Interface edits in a nanobody directed at ATP synthase subunit delta

An exposed isoleucine on a β-strand marked the modelled binding site on ATP synthase subunit delta from Staphylococcus carnosus. All structures and binding effects described here came from computation rather than experiment.

Target sequence: MAIIAKKYAQALYETSLDKDVLDLMYDEFAAVDEAVIPNQDKLKAFDSDPKNIAEDRNSLVESAFKGINEYLKNMLFVMAENRHLSILPEVFKAFEGLYNQYYNQDFATVESVHELSQDELDKVGEALIQRTGLSKLIITNVINKSLIGGIRAKVGTKVFDGSIQNDLAQIERKFIRTK

Starting nanobody: QVQLVESGGGSVQAGGSLRLSCAASGNISSLLFMGWFRQAPGKEREGVAALYSGGSRKYYADSVKGRFTVSLDNAKNTVYLQMNSLKPEDTALYYCAALSKGEMVIVNSPSSYNYWGQGTQVTVSA

Numbering is sequential along each chain and follows no antibody scheme. That isoleucine, target Ile138, lay against binder Phe33 and Tyr52, while its neighbours Leu137 and Ile139 paired with the CDR3 backbone. CDR2 reached target Tyr26, Phe107 and acidic residues on nearby helices. Each trial edited the best binder so far, the incumbent, and was compared with it.

1. Following Gly54Pro and Val105Ile, predicted affinity increased greatly. In CDR2, glycine had only grazed target Asp27, whereas proline rested against target Tyr26. In CDR3, isoleucine kept the backbone pairing and added contact with target Ile138. Binder Met104 and Val107 gained contacts, while Ser53 and Ser111 lost theirs. A stiffer loop and fuller nonpolar packing may both have helped. The variant became the incumbent.

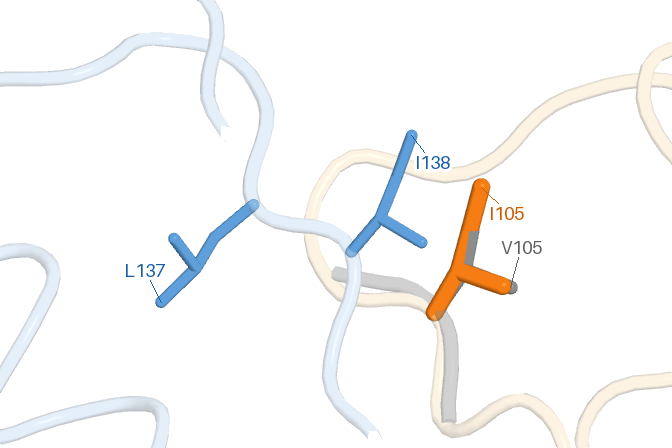
Val105Ile beside target Leu137 and Ile138, with the old side chain gray, the new one orange and target residues blue. Each close-up shows one of several predicted models, with close polar atoms joined by dashes; the discussion ignores those that don't recur across predictions.

2. With Arg57Leu and Lys58Asn, modelled engagement of the target waned sharply. These CDR2 residues had formed salt bridges to target Glu96 and Glu34, respectively, and the arginine had also lain against target Phe107. The variant could not be placed reliably, perhaps because neutral side chains no longer complemented this acidic surface.

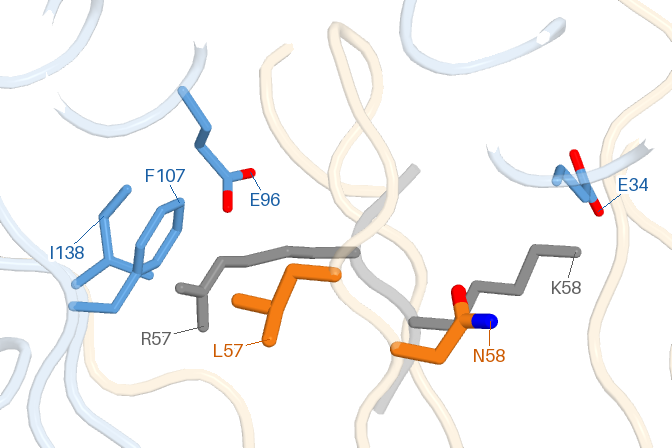
Arg57Leu and Lys58Asn with target Glu34, Glu96 and Phe107.

3. The Leu32Val and Glu103Leu variant showed a large loss in predicted affinity. Binder Leu32, in CDR1, had only brushed target Lys136, and Glu103 had bonded to target Leu137 through its backbone. No dependable binding geometry emerged, and the earlier contacts did not explain why.

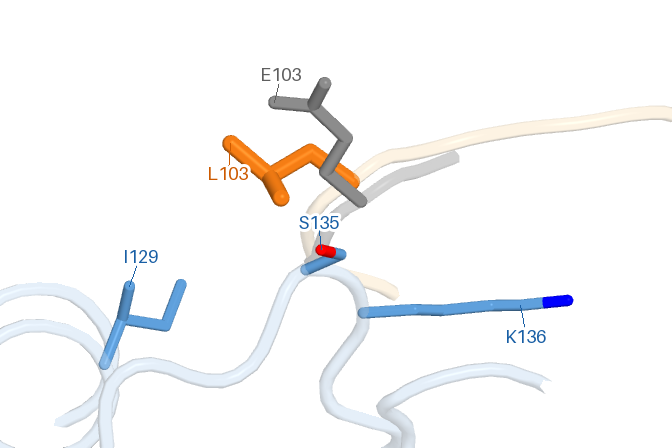
Glu103Leu with target Ile129, Ser135 and Lys136.

4. After Tyr52Asp and Pro54Leu, computed affinity decreased steeply. The tyrosine had hydrogen-bonded to target Gln105 and nestled against target Phe107 and Ile138, while the proline met target Tyr26. The variant's placement was uncertain. A small, charged aspartate probably suited this nonpolar patch poorly, and leucine lacked proline's backbone restraint.

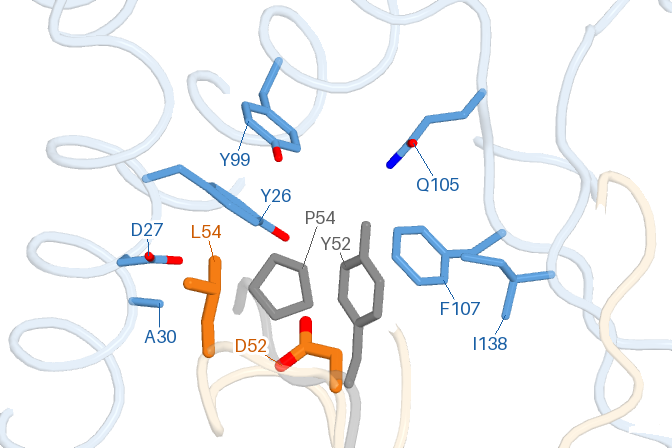
Tyr52Asp and Pro54Leu, overlaid on the earlier design's pose, with target Tyr26, Gln105, Phe107 and Ile138.

5. With Glu103Asp and Val107Ala, predicted engagement weakened markedly. Both positions kept their backbone hydrogen bonds to the target strand, but alanine lost valine's contact with target Thr140. Alanine also favors strand conformations less than valine does, so it may have loosened this stretch of CDR3.

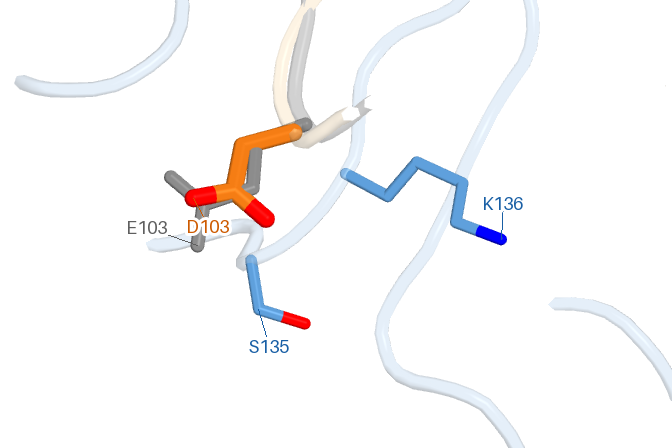
Glu103Asp with target Ser135 and Lys136.

6. The Met104Ile and Ser112Asp variant showed a gain in predicted affinity. Methionine had spanned target Asp122, Gly125, Ile129 and Ile139; isoleucine settled on the helix alone, at Gly125, Glu126 and Ile129. Binder Asp112 grazed target Gln118, where serine had made no lasting contact. A β-branched residue plausibly suited both the CDR3 strand and the shallow surface over the target glycine, although neither edit was tested alone. Both were carried forward.

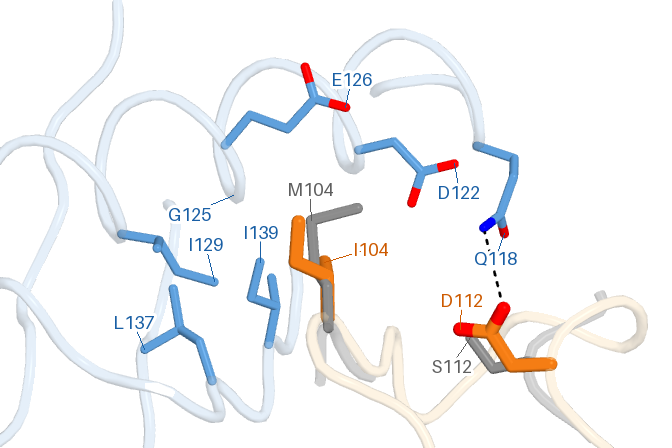
Met104Ile and Ser112Asp with target Gln118, Gly125, Glu126 and Ile129.

7. Following Leu32Asp and Glu103Asp, modelled affinity fell far below the incumbent's. Binder Asp32 turned a marginal contact with target Lys136 into a salt bridge, and position 103 kept its backbone bond, but binder Val107 lost contact with target Thr140. The new ion pair may not have repaid the cost of removing water from its charges.

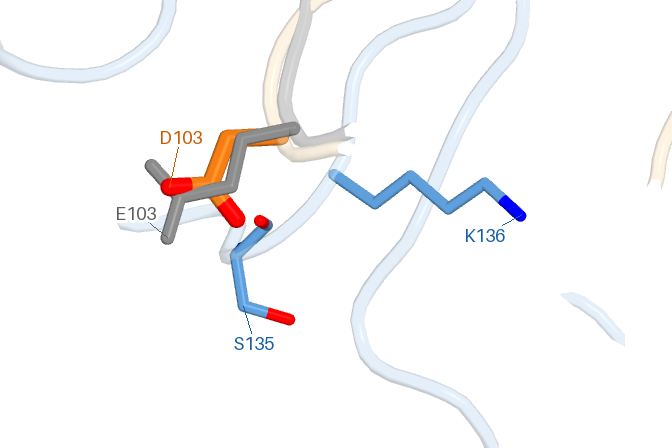
Glu103Asp beside target Ser135 and Lys136.

8. With Phe33Leu and Glu103Asp, predicted engagement persisted essentially unchanged. Leucine gave up the phenylalanine's contact with target Ile138, while position 103 stayed paired. Binder Tyr52 left target Tyr26 and switched its hydrogen bond from target Gln105 to Lys136. Binder Ser56 lost packing, but Asn108 and Ser111 gained contacts, possibly balancing the losses. The incumbent was retained.

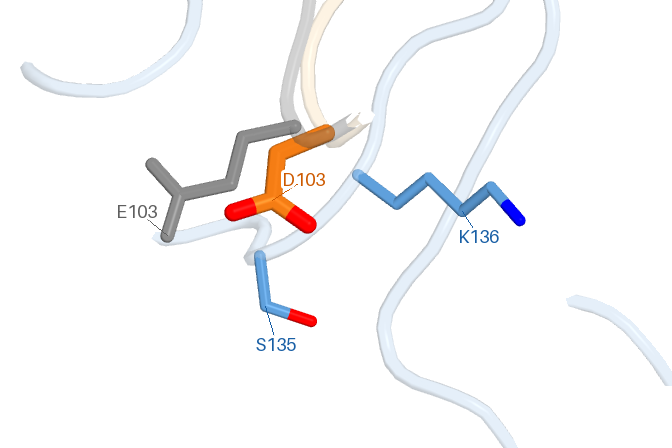
Glu103Asp near target Ser135 and Lys136.

9. The Pro54Tyr and Arg57Asn variant showed a large loss in computed affinity. The edits removed the proline that met target Tyr26 and the arginine that reached target Glu96 and Phe107, and no reliable complex resulted. Tyrosine may have been too bulky, and asparagine had neither arginine's length nor its charge.

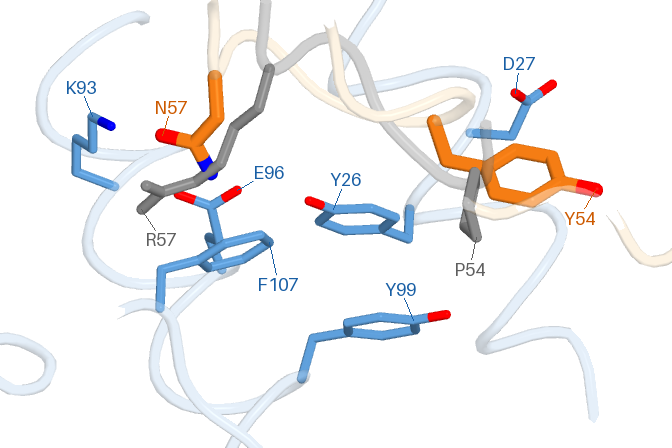
Pro54Tyr and Arg57Asn with target Tyr26, Asp27, Glu96 and Phe107.

10. After Tyr52Phe and Lys58His, predicted affinity decreased greatly. Phenylalanine preserved the ring contacts with target Tyr26, Phe107 and Ile138 but had no hydroxyl for target Gln105. Histidine replaced the salt bridge to target Glu34 with a hydrogen bond. Binder Asp112 also approached the like-charged target Asp122, and Val107 parted from target Thr140. Preserving the ring's packing apparently could not offset these changes.

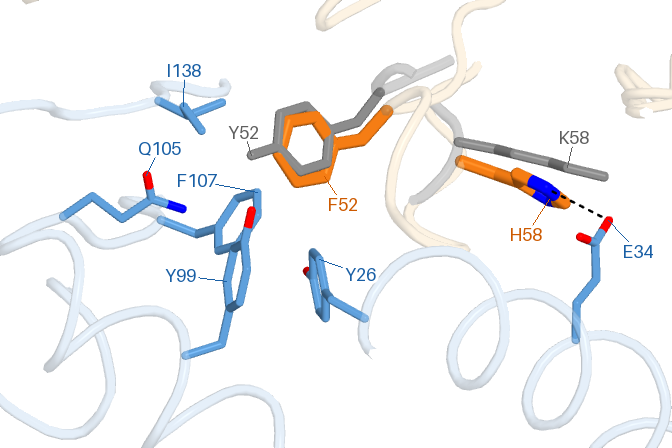
Tyr52Phe and Lys58His with target Glu34, Gln105, Phe107 and Ile138.

11. With Tyr59Gln and Val107Thr, modelled engagement waned substantially. Both residues traded packing against target Thr140 for hydrogen bonds to it, and binder Thr107 and Asn108 gained bonds to the target backbone. Because polar groups must give up bonds to water first, the new interactions probably returned less than the nonpolar contact they replaced.

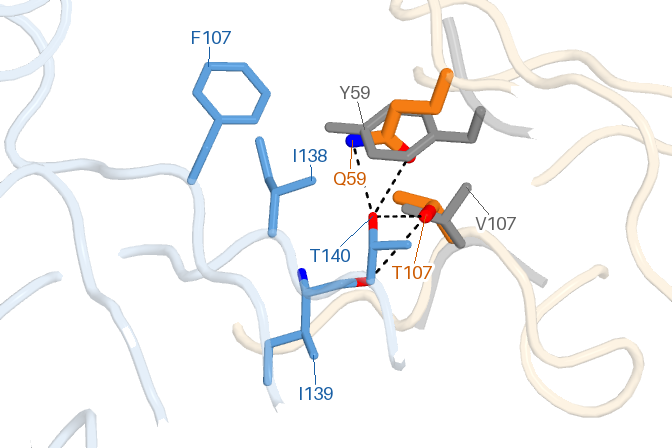
Tyr59Gln and Val107Thr with target Ile138, Ile139 and Thr140.

12. The Tyr52Leu and Ile104Asp variant showed a steep loss in predicted affinity. Its position on the target could not be established. Leucine lacked the ring and hydroxyl that had engaged target Phe107 and Gln105, and aspartate would have put a negative charge where isoleucine had met target Glu126 and Ile129. Either could have been responsible.

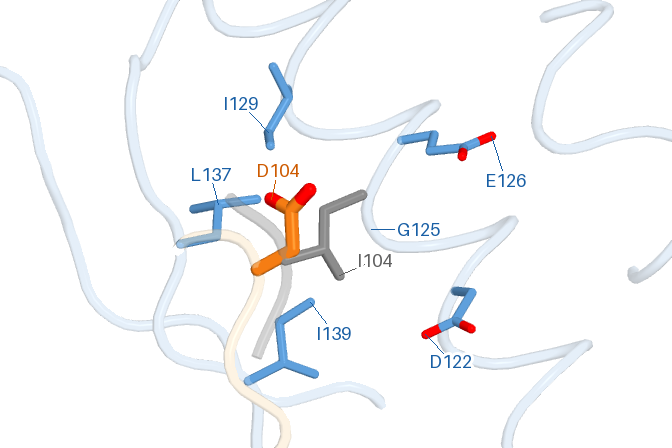
Ile104Asp with target Asp122, Gly125, Glu126 and Ile129.

13. Following Glu103Asp and Ile105Val, computed affinity dropped sharply. The backbone pairing survived, and valine still touched target Ile138, although binder Ser56 lost its packing against target Ala30. These contacts explained little. Since Glu103Asp had been tolerated in trial 8, the smaller side chain at 105 was a plausible but unproven cause.

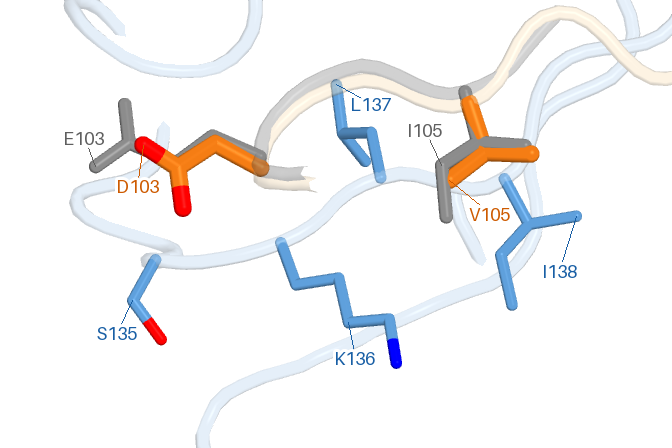
Glu103Asp and Ile105Val with target Lys136, Leu137 and Ile138.

14. With Ser56Gly and Glu103Asp, predicted engagement intensified. Glycine relinquished serine's hydrogen bond and packing at target Ala30, aspartate kept the backbone bond to target Leu137, and binder Tyr52 lost contact with target Tyr26. The contacts therefore did not account for the gain, though glycine may have eased the CDR2 turn. This variant became the incumbent.

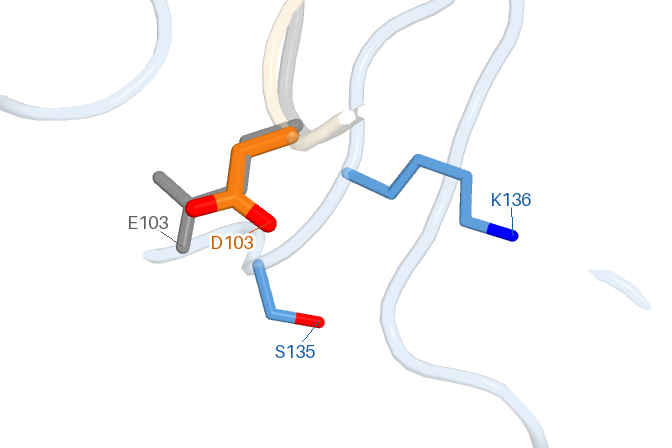
Glu103Asp alongside target Ser135 and Lys136.

15. The Ile105Phe and Asp112Asn variant showed a large loss in modelled affinity. Phenylalanine retained the strand pairing and lay across target Lys136 and Ile138, while position 112 shifted its faint contact from target Gln118 to Asp122. Binder Val107 lost contact with target Thr140, suggesting that the larger ring disturbed the fit farther along the strand.

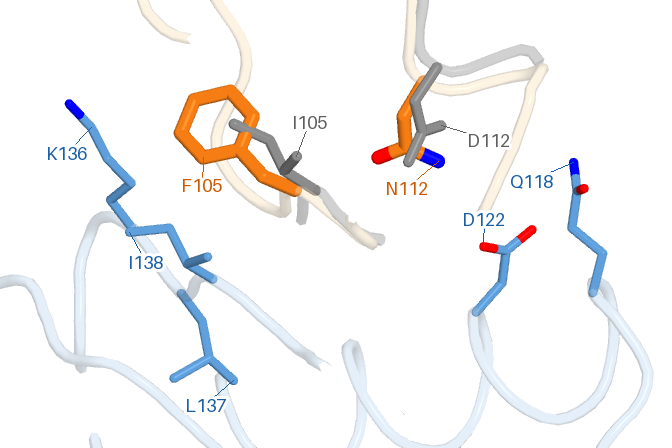
Ile105Phe and Asp112Asn with target Gln118, Asp122, Lys136 and Ile138.

16. After Arg57Met and Ile106Leu, predicted affinity decreased markedly. In the incumbent, the arginine had leaned on target Phe107 and the isoleucine on target Leu121; the variant yielded no trustworthy arrangement. Both replacements were similar in size to the originals, so the loss of positive charge or of β-branching may have mattered.

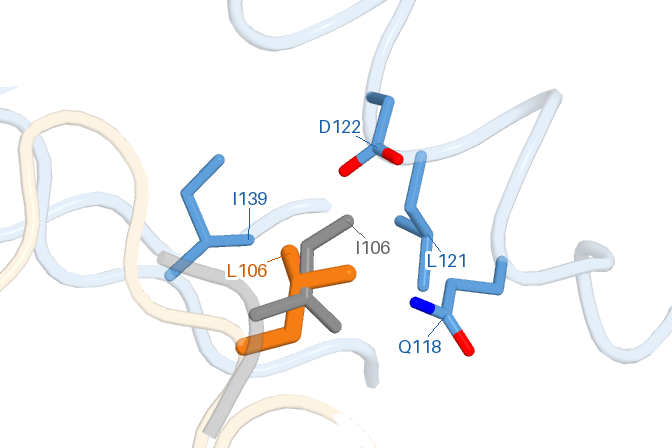
Ile106Leu with target Gln118, Leu121, Asp122 and Ile139.

The best design overall came from trial 14 and carried Gly54Pro, Ser56Gly, Glu103Asp, Met104Ile, Val105Ile and Ser112Asp. Its interface was modelled with confidence, and its predicted binding was far better than that of the starting nanobody.

Final nanobody: QVQLVESGGGSVQAGGSLRLSCAASGNISSLLFMGWFRQAPGKEREGVAALYSPGGRKYYADSVKGRFTVSLDNAKNTVYLQMNSLKPEDTALYYCAALSKGDIIIVNSPSDYNYWGQGTQVTVSA

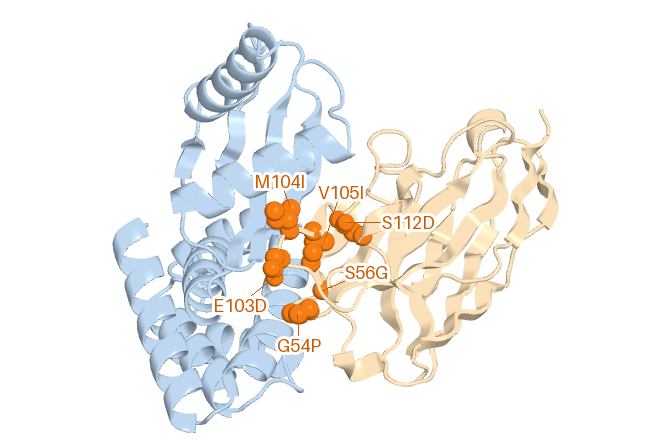
The final complex, with the target pale blue, the binder pale orange and side chains that differ from the start as orange spheres.

The predictions favored a binder whose CDR3 backbone paired with target Leu137 and Ile139 through positions 103, 105 and 107. They favored nonpolar, β-branched side chains along this stretch: isoleucine at 104 against the helix around target Gly125, isoleucine at 105 beside target Ile138, isoleucine at 106 on target Leu121, and valine at 107 on target Thr140. Position 103 accommodated either acidic residue. In CDR2, the preferred set was Tyr52 for target Gln105, Phe107 and Ile138, Pro54 for target Tyr26, Arg57 for target Phe107, Lys58 for target Glu34 and Tyr59 for target Thr140, with glycine at 56.

Because the edits came in pairs, these individual preferences remain inferences. The predictions disfavored variants that removed CDR2's positive charges, replaced binder Tyr52 or Pro54, resized binder Ile105, or traded nonpolar packing for polar contacts, even when new hydrogen bonds formed.